# An antibody Fv against ribosomal protein uL24

An arginine on a short helical turn marked this site on bacterial large ribosomal subunit protein uL24, with more arginines on the strands to either side. The binder was an antibody Fv, its heavy chain (HC) and light chain (LC) each numbered sequentially. All structures and effects on binding described here came from computer prediction, not from laboratory measurement.

Target sequence: MKIRKNDNVKVISGKDRGKTGRVMRVDPARDRVYVEGLNIQKRHQRAQTLRDTQREQQAEGGVIEAPGPIHVSNVMLLDPKSGDPTRVSIKRDEGGRRVRVARKSGAEFDE

Starting Fv: VH: QVQLVQSGAEVKKPGASVKVSCKASGYTLTYSDINWVRQAPGQGLEWMGWIEPSDGETDYAQKVQGRVTMTADTSTSTAYMDLRSLRSDDTAVYYCARDLMLNFKPMMDVWGQGTTVTVSS VL: DIVMTQTPLSLSVTPGQPASISCKSSQSVLLEDGYNWLYWYLQKPGQPPQLLIYEGSNRASGVPDRFSGSGSGTDFTLKISRVEAEDVGIYYCMQKLQGPFTFGQGTKVEIK

Folding the sequences together gives this model.
Amino acid sequence: MKIRKNDNVKVISGKDRGKTGRVMRVDPARDRVYVEGLNIQKRHQRAQTLRDTQREQQAEGGVIEAPGPIHVSNVMLLDPKSGDPTRVSIKRDEGGRRVRVARKSGAEFDE
Amino acid sequence: QVQLVQSGAEVKKPGASVKVSCKASGYTLTYSDINWVRQAPGQGLEWMGWIEPSDGETDYAQKVQGRVTMTADTSTSTAYMDLRSLRSDDTAVYYCARDLMLNFKPMMDVWGQGTTVTVSS
Amino acid sequence: DIVMTQTPLSLSVTPGQPASISCKSSQSVLLEDGYNWLYWYLQKPGQPPQLLIYEGSNRASGVPDRFSGSGSGTDFTLKISRVEAEDVGIYYCMQKLQGPFTFGQGTKVEIK
């Protein structure tokens, strides 16, 4: 997966098409990212997992709003210098490490 | 209250198929993935795969690849696991578990009660 | 596949005494952004697994503070500061960094 936490992305298809945001979490096993403010879903907080009887709570399943996952195929990275959507190339540094580079500007994502 | 309620126990012969259901209540099924995990008698937990009900995407453990199909019906809030060509070593309790992102923190937090599948001649 | 190895596989504890369970992964489950994709579950007799610890060290909602998780990368520990009768069962670690998701063999905790 080329996308990492703190990258800025633009949604290019699906529900939030055209919107941008910062990546807050990456799930590499599922090719999903979570983007601040995007794909907001109602979520039911689990109330009864491992209930402690000495600390019994009124924490019923509540409704909260949280970002849902977005498939990496539905987003593009934003160029770290220009802020425009960009495709990404991989180059190798002096030590042979892979470095992500914006194709149009040549800017490195990992500086 | 969030619940996953599974279908009842099944006894099958080798070569048959089984379809286990997992009905979600108290939340919207498409807001989570559903994982399937099995446990043979006296053994540990073995992950079988997950389905994303929102788009039908799946990933299966290699051990069951080609024999398993996971589906979801959003209109009935139910996920299904269909395991074919059953063998005696498929005898296990089968669990569904949801993976709901809560505050950006994926975790399998709610599990079904389990469905015992016994495969015997 | 990432192999998860638990030690010990069985543990007999006097009530009120501490317990400690080790989980080692065959490769790091720490993602570059600082998240450990490591989870701890308790399966009480006759019950489905229930989540205790997520991301290596965070207690799930409703989990007593006598449970704590620590470690990072490849080495993780679950500690129970004072074992109670309700803590009996099999404890599993699990990684979700990459498919297939894999569990440790389990550690059976019993009361003496």

Each design was built on the incumbent, the best design up to that point. Residues without a chain label belong to the target.

## The contacts with R4, R25 and Q41

E to D at LC position 32 was predicted to preserve the starting affinity. Both side chains formed a salt bridge with R4, suggesting that this CDR-L1 contact tolerated a shorter acid. The starting design remained the incumbent.

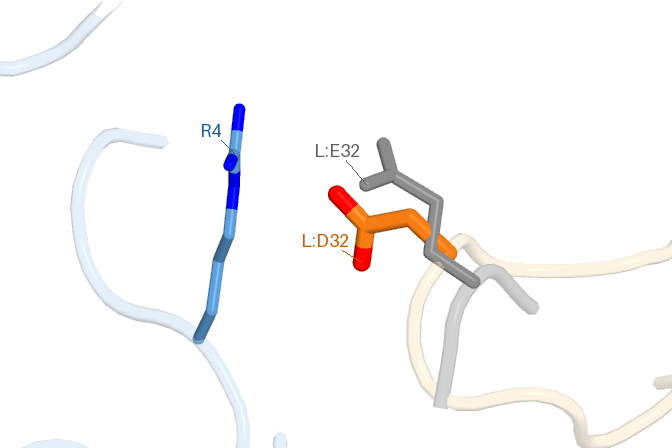
E to D at LC position 32 beside target R4, with the old side chain gray, the new one orange and the target blue. Each close-up shows one of several predicted models, with close polar atoms joined by dashes; the text follows the consensus of the predictions, so the two can differ.

The computed effect of Y to F at HC position 31 with P to T at HC position 106 was strongly detrimental to binding. HC Y31 had rested against Q41 and HC P106 against R25. The variant could not be placed reliably, and the loss of the hydroxyl could not be separated from the loss of proline's rigidity.

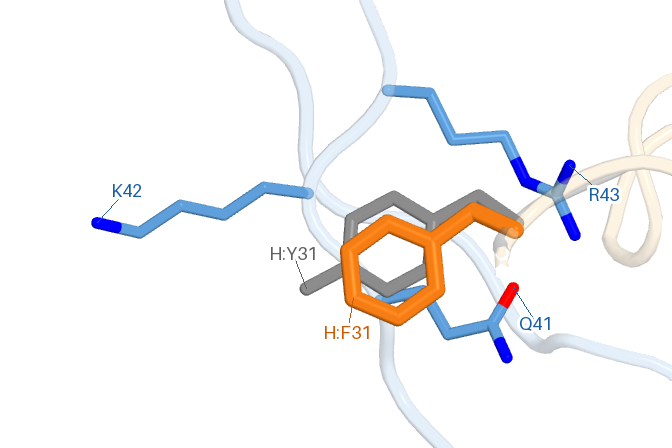
Y to F at HC position 31, overlaid on the incumbent's pose, with target Q41, K42 and R43.

## The surroundings of R30 and the CDR-H3 loop

After D to S at HC position 33 and W to V at LC position 37, predicted binding was worse than the incumbent's. HC D33 had formed a salt bridge with R30, the helical arginine, while LC W37 lay against D27. No dependable pose emerged. Valine offers much less surface than tryptophan, a possible cause, but neither substitution was tried alone.

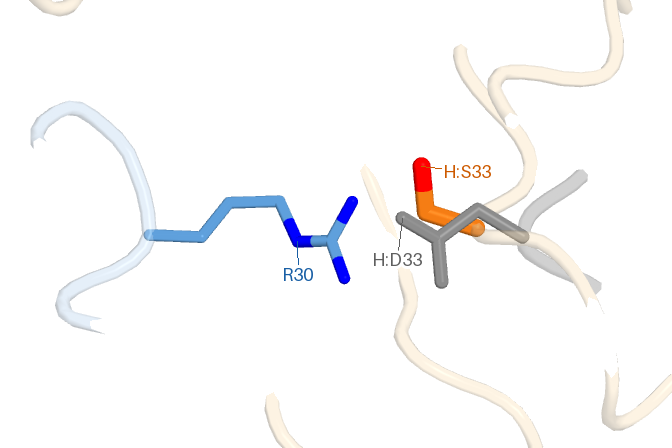
D to S at HC position 33, with target R30.

The design carrying N to L at HC position 103 was classed as affinity-lowering in the prediction. The asparagine had only grazed I64, and the variant's binding mode was uncertain, so the contacts did not explain the decline.

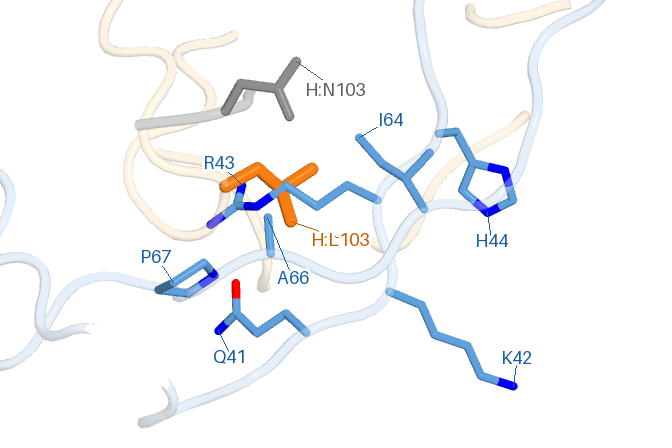
N to L at HC position 103, overlaid on the incumbent's pose, with target Q41 through H44, I64, A66 and P67.

With L to T at HC position 100 and F to G at HC position 104, the modelled interface was plausibly far less stable. HC L100 had leaned on R43. HC F104 had nestled among M24, R25, Y34 and P67, with a backbone hydrogen bond to R25. The new arrangement was unresolved; removing so well-surrounded a ring probably cost packing, although the threonine may also have contributed.

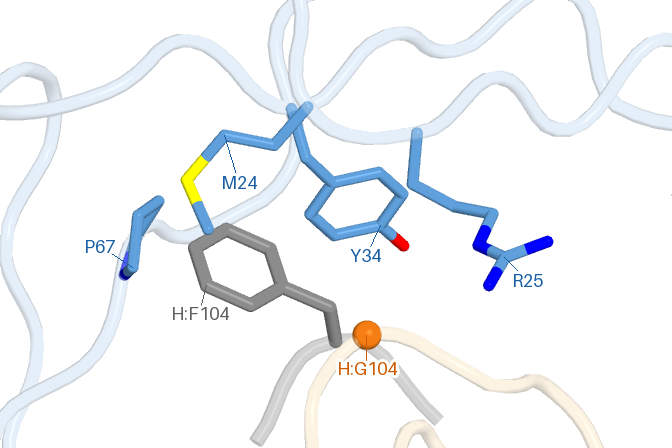
F to G at HC position 104, with target M24, R25, Y34 and P67.

Together, D to E at HC position 33 and D to T at HC position 109 lowered predicted affinity. The first lengthened the acid paired with R30, and the second removed an acid lying against R46. Either could have disturbed an arginine contact, but there was no trustworthy pose to show it.

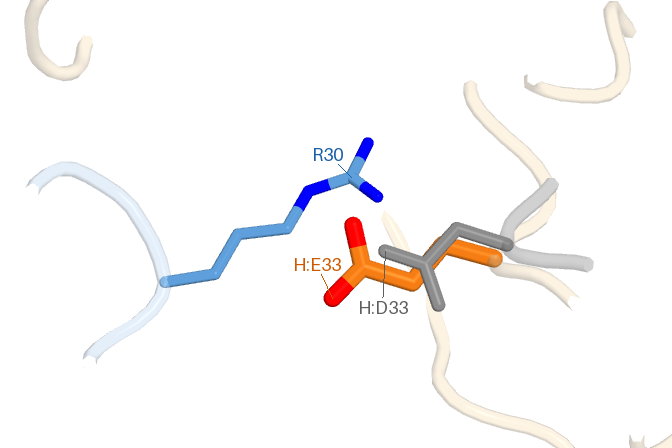
D to E at HC position 33, overlaid on the incumbent's pose, with target R30.

N to W at HC position 35 was predicted to reduce affinity relative to the incumbent. HC N35 had made only glancing contact with R30. The variant found no convincing placement, perhaps because a bulky indole crowded the residues around that arginine.

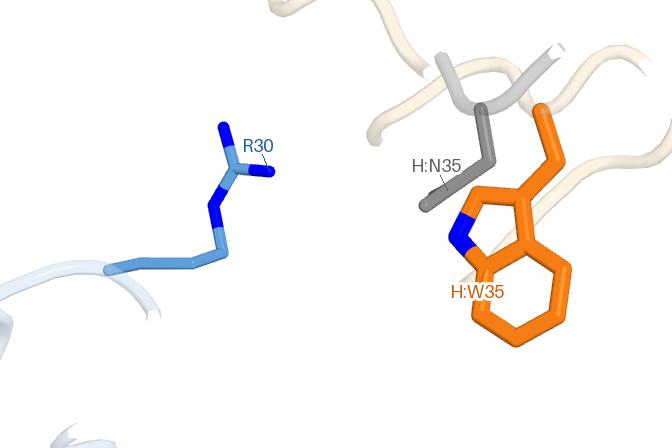
N to W at HC position 35, with target R30.

## The strands bearing R25 and Y34, and the edge near H44

The predicted effect of P to L at HC position 106 with E to D at LC position 32 was favorable, and this design became the incumbent. HC L106 kept the contact with R25 and also reached Y34, while LC D32 retained the salt bridge to R4. Nearby, HC F104 lost its contact with Y34 and HC N103 gained a hydrogen bond to Q45. Since the LC substitution had been neutral alone, leucine was the likelier cause, its branched hydrocarbon suiting the tyrosine ring.

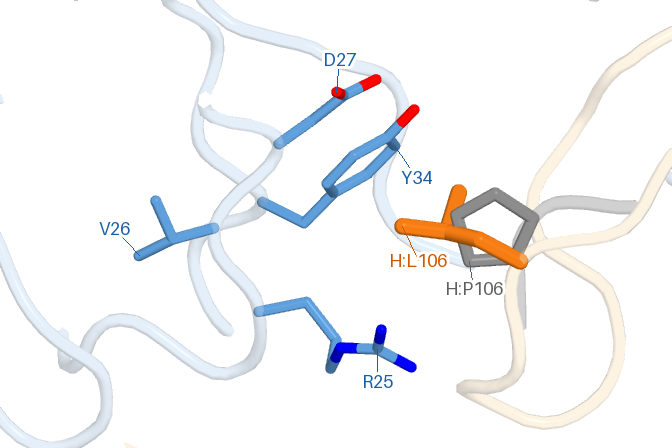
P to L at HC position 106, with target R25, V26, D27 and Y34.

Modelled binding after G to N at HC position 26 was on par with the incumbent's. A hydrogen bond to H44 persisted, as was reasonable for a bond made through the backbone. HC L106 lost contact with R25 at no evident cost, and the substitution was not kept.

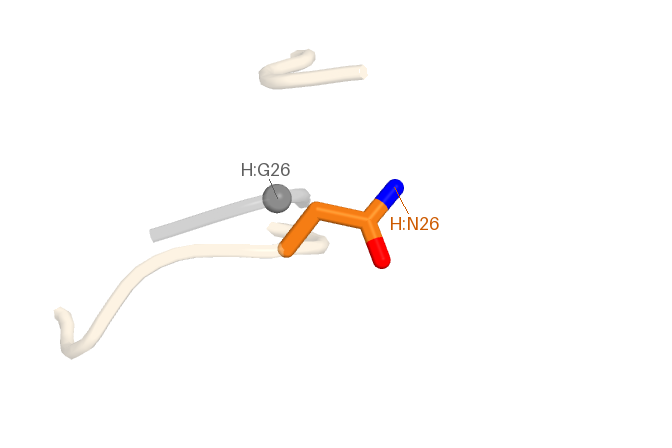
G to N at HC position 26, with no target residue near enough to draw.

## R30, R32 and the flanking contacts

The design combining D to S at HC position 33 and E to D at HC position 52 was predicted to be strongly affinity-enhancing, and both substitutions were carried forward. HC D33 had by then bridged both R30 and R32; serine instead hydrogen-bonded to R30. HC D52 kept its predecessor's salt bridge to R32.

The pose shifted, bringing HC D55 and HC E57 into salt bridges with R32 and HC D99 against R30. Contacts from HC G26 and HC Y27 to H44 disappeared, as did a backbone hydrogen bond between HC Y31 and R43. The two shorter side chains may have let the arginines settle among more acids. Serine had also appeared in an earlier, poorer design, so its value could not be judged apart from its partner substitution.

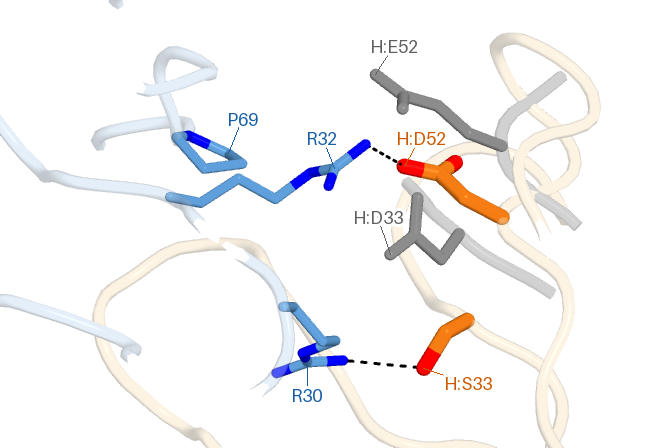
D to S at HC position 33 and E to D at HC position 52, with target R30, R32 and P69.

After E to D at LC position 55 and S to Y at LC position 61, the computed interface was plausibly less stable. The shorter acid still paired with R25, and neither residue at LC position 61 held a steady target contact. The differences lay in CDR-H3: HC M101 left R32 and traded its backbone hydrogen bond to Y34 for packing, HC N103 left A66, and HC F104 gained a backbone hydrogen bond to R25. The cause appeared indirect and remained unclear.

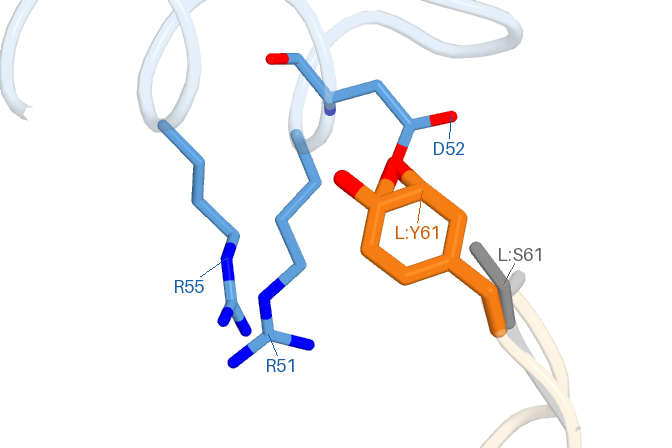
S to Y at LC position 61, with the incumbent overlaid on the new pose near target R51, D52 and R55.

Y to L at HC position 31 with E to W at HC position 57 sharply lowered expected affinity. Leucine sat against Q41 and R43, which tyrosine had only brushed, but tryptophan scarcely reached R32, where glutamate had made a salt bridge. R30 lost its bonds to HC S33 and HC D99 and paired with HC D52 instead. New HC M101 contacts with Y34 and R43 apparently could not offset this disrupted polar network.

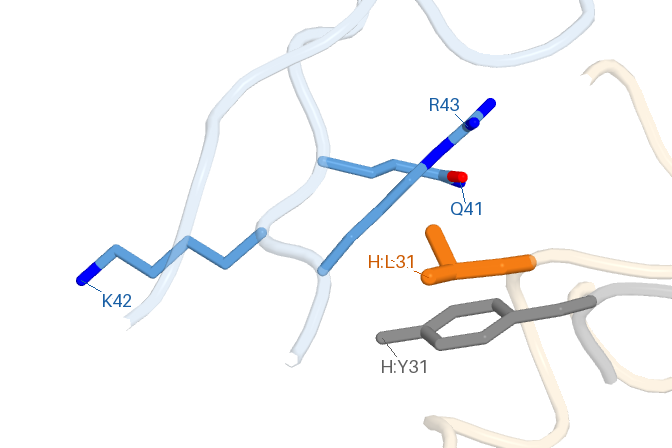
Y to L at HC position 31, with target Q41, K42 and R43.

## The P28 edge and the patch at Q41 and A66

L to I at LC position 31 with L to W at LC position 97 was predicted to reduce affinity greatly. LC L31 had covered V26 and P28, while LC L97 lightly touched P28 and A29. Crowding at the helical turn was conceivable, but the complex was too uncertain to confirm it.

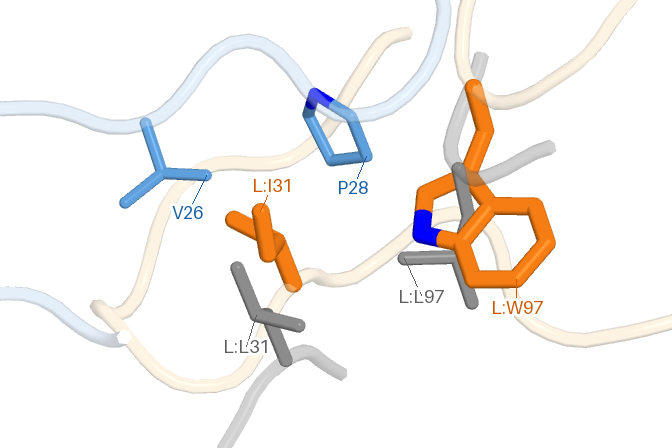
L to I at LC position 31 and L to W at LC position 97, with target V26 and P28.

The modelled effect of D to E at HC position 55 with L to P at HC position 102 was severely detrimental. HC D55 had paired with R32, and HC L102 had fitted against Q41 and A66. No reliable pose resulted. Proline could have distorted CDR-H3, and the longer acid could have fitted poorly around R32.

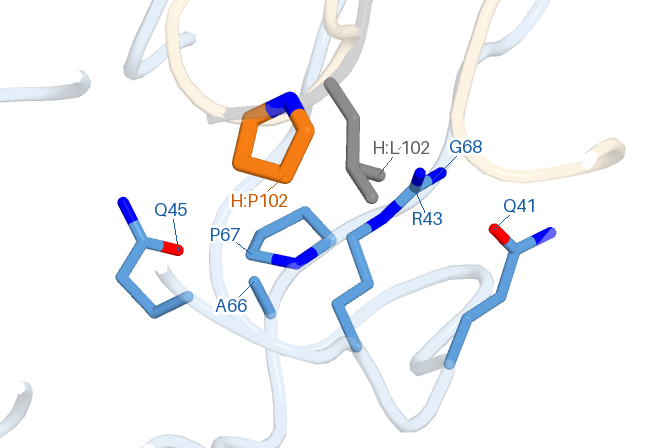
L to P at HC position 102, with target Q41, R43, Q45 and A66 through G68.

Predicted binding after E to F at HC position 57 and L to V at HC position 102 was far worse than the incumbent's. Phenylalanine lay against H71 instead of bridging R32, and valine gave up Q41 and A66 for marginal contact with R43 and Q45. In the shifted pose HC M101 left R30 and R32, although HC L100 gained contact with R43. Both positions had now figured in two large declines, suggesting a preference for the original residues without isolating either.

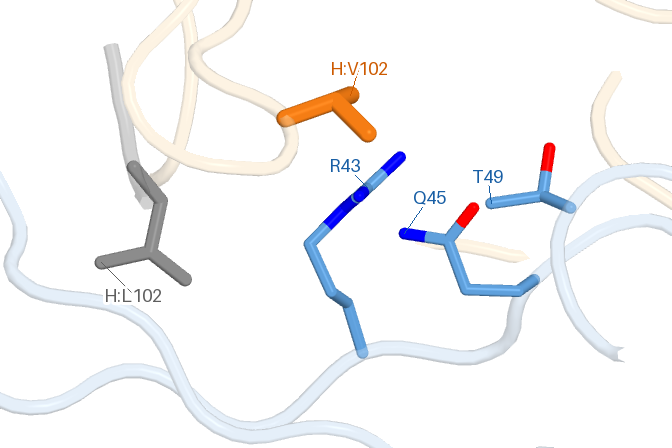
L to V at HC position 102, with the incumbent overlaid on the new pose near target R43, Q45 and T49.

The design with L to D at LC position 31 was computed to be affinity-enhancing and became the incumbent. Aspartate only skimmed V26 and P28, where leucine had packed, but its neighbors engaged R4 differently. LC D33 gained packing and a salt bridge there, while LC D32 exchanged its salt bridge for a backbone hydrogen bond. HC D99 lost its packing against R30. The more acidic loop probably suited the target's basic N-terminal segment enough to outweigh the lost contacts.

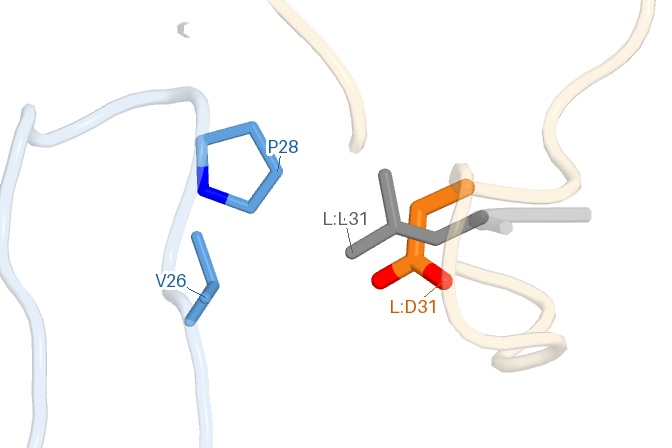
L to D at LC position 31, with target V26 and P28.

## The whole interface

That last design was the best overall, with a confidently modelled interface and far better predicted binding than the start. It carried S33, D52 and L106 in the HC, and D31 and D32 in the LC.

Final Fv: VH: QVQLVQSGAEVKKPGASVKVSCKASGYTLTYSSINWVRQAPGQGLEWMGWIDPSDGETDYAQKVQGRVTMTADTSTSTAYMDLRSLRSDDTAVYYCARDLMLNFKLMMDVWGQGTTVTVSS VL: DIVMTQTPLSLSVTPGQPASISCKSSQSVLDDDGYNWLYWYLQKPGQPPQLLIYEGSNRASGVPDRFSGSGSGTDFTLKISRVEAEDVGIYYCMQKLQGPFTFGQGTKVEIK

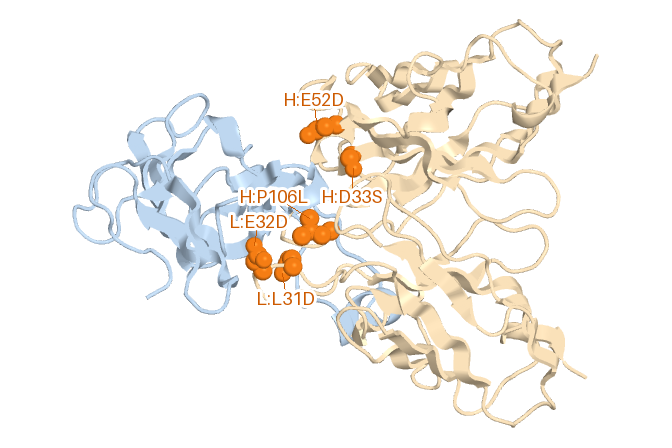
The final complex, with the target pale blue, the binder pale orange and side chains that differ from the start as orange spheres.

The predictions favored well-placed acids around the target's arginines: HC D52, D55 and E57 at R32, LC E55 at R25, and aspartates at LC positions 31 to 33 near R4. R30 was best accommodated by HC D99, the ring of HC W50 and a small hydroxyl at HC position 33, the last favored in combination with HC D52.

They also favored substantial hydrophobic side chains across the strands and turn: HC M101 against R30, R32 and P69, HC L102 at Q41 and A66, HC F104 and L106 around R25 and Y34, and LC W37 over D27 and P28.

They disfavored tryptophan at HC position 35 and leucine at HC position 103. On the weaker evidence of paired substitutions, they also argued against aromatics at HC position 57, added bulk at LC position 97, and trimming HC L102, HC F104 or LC W37.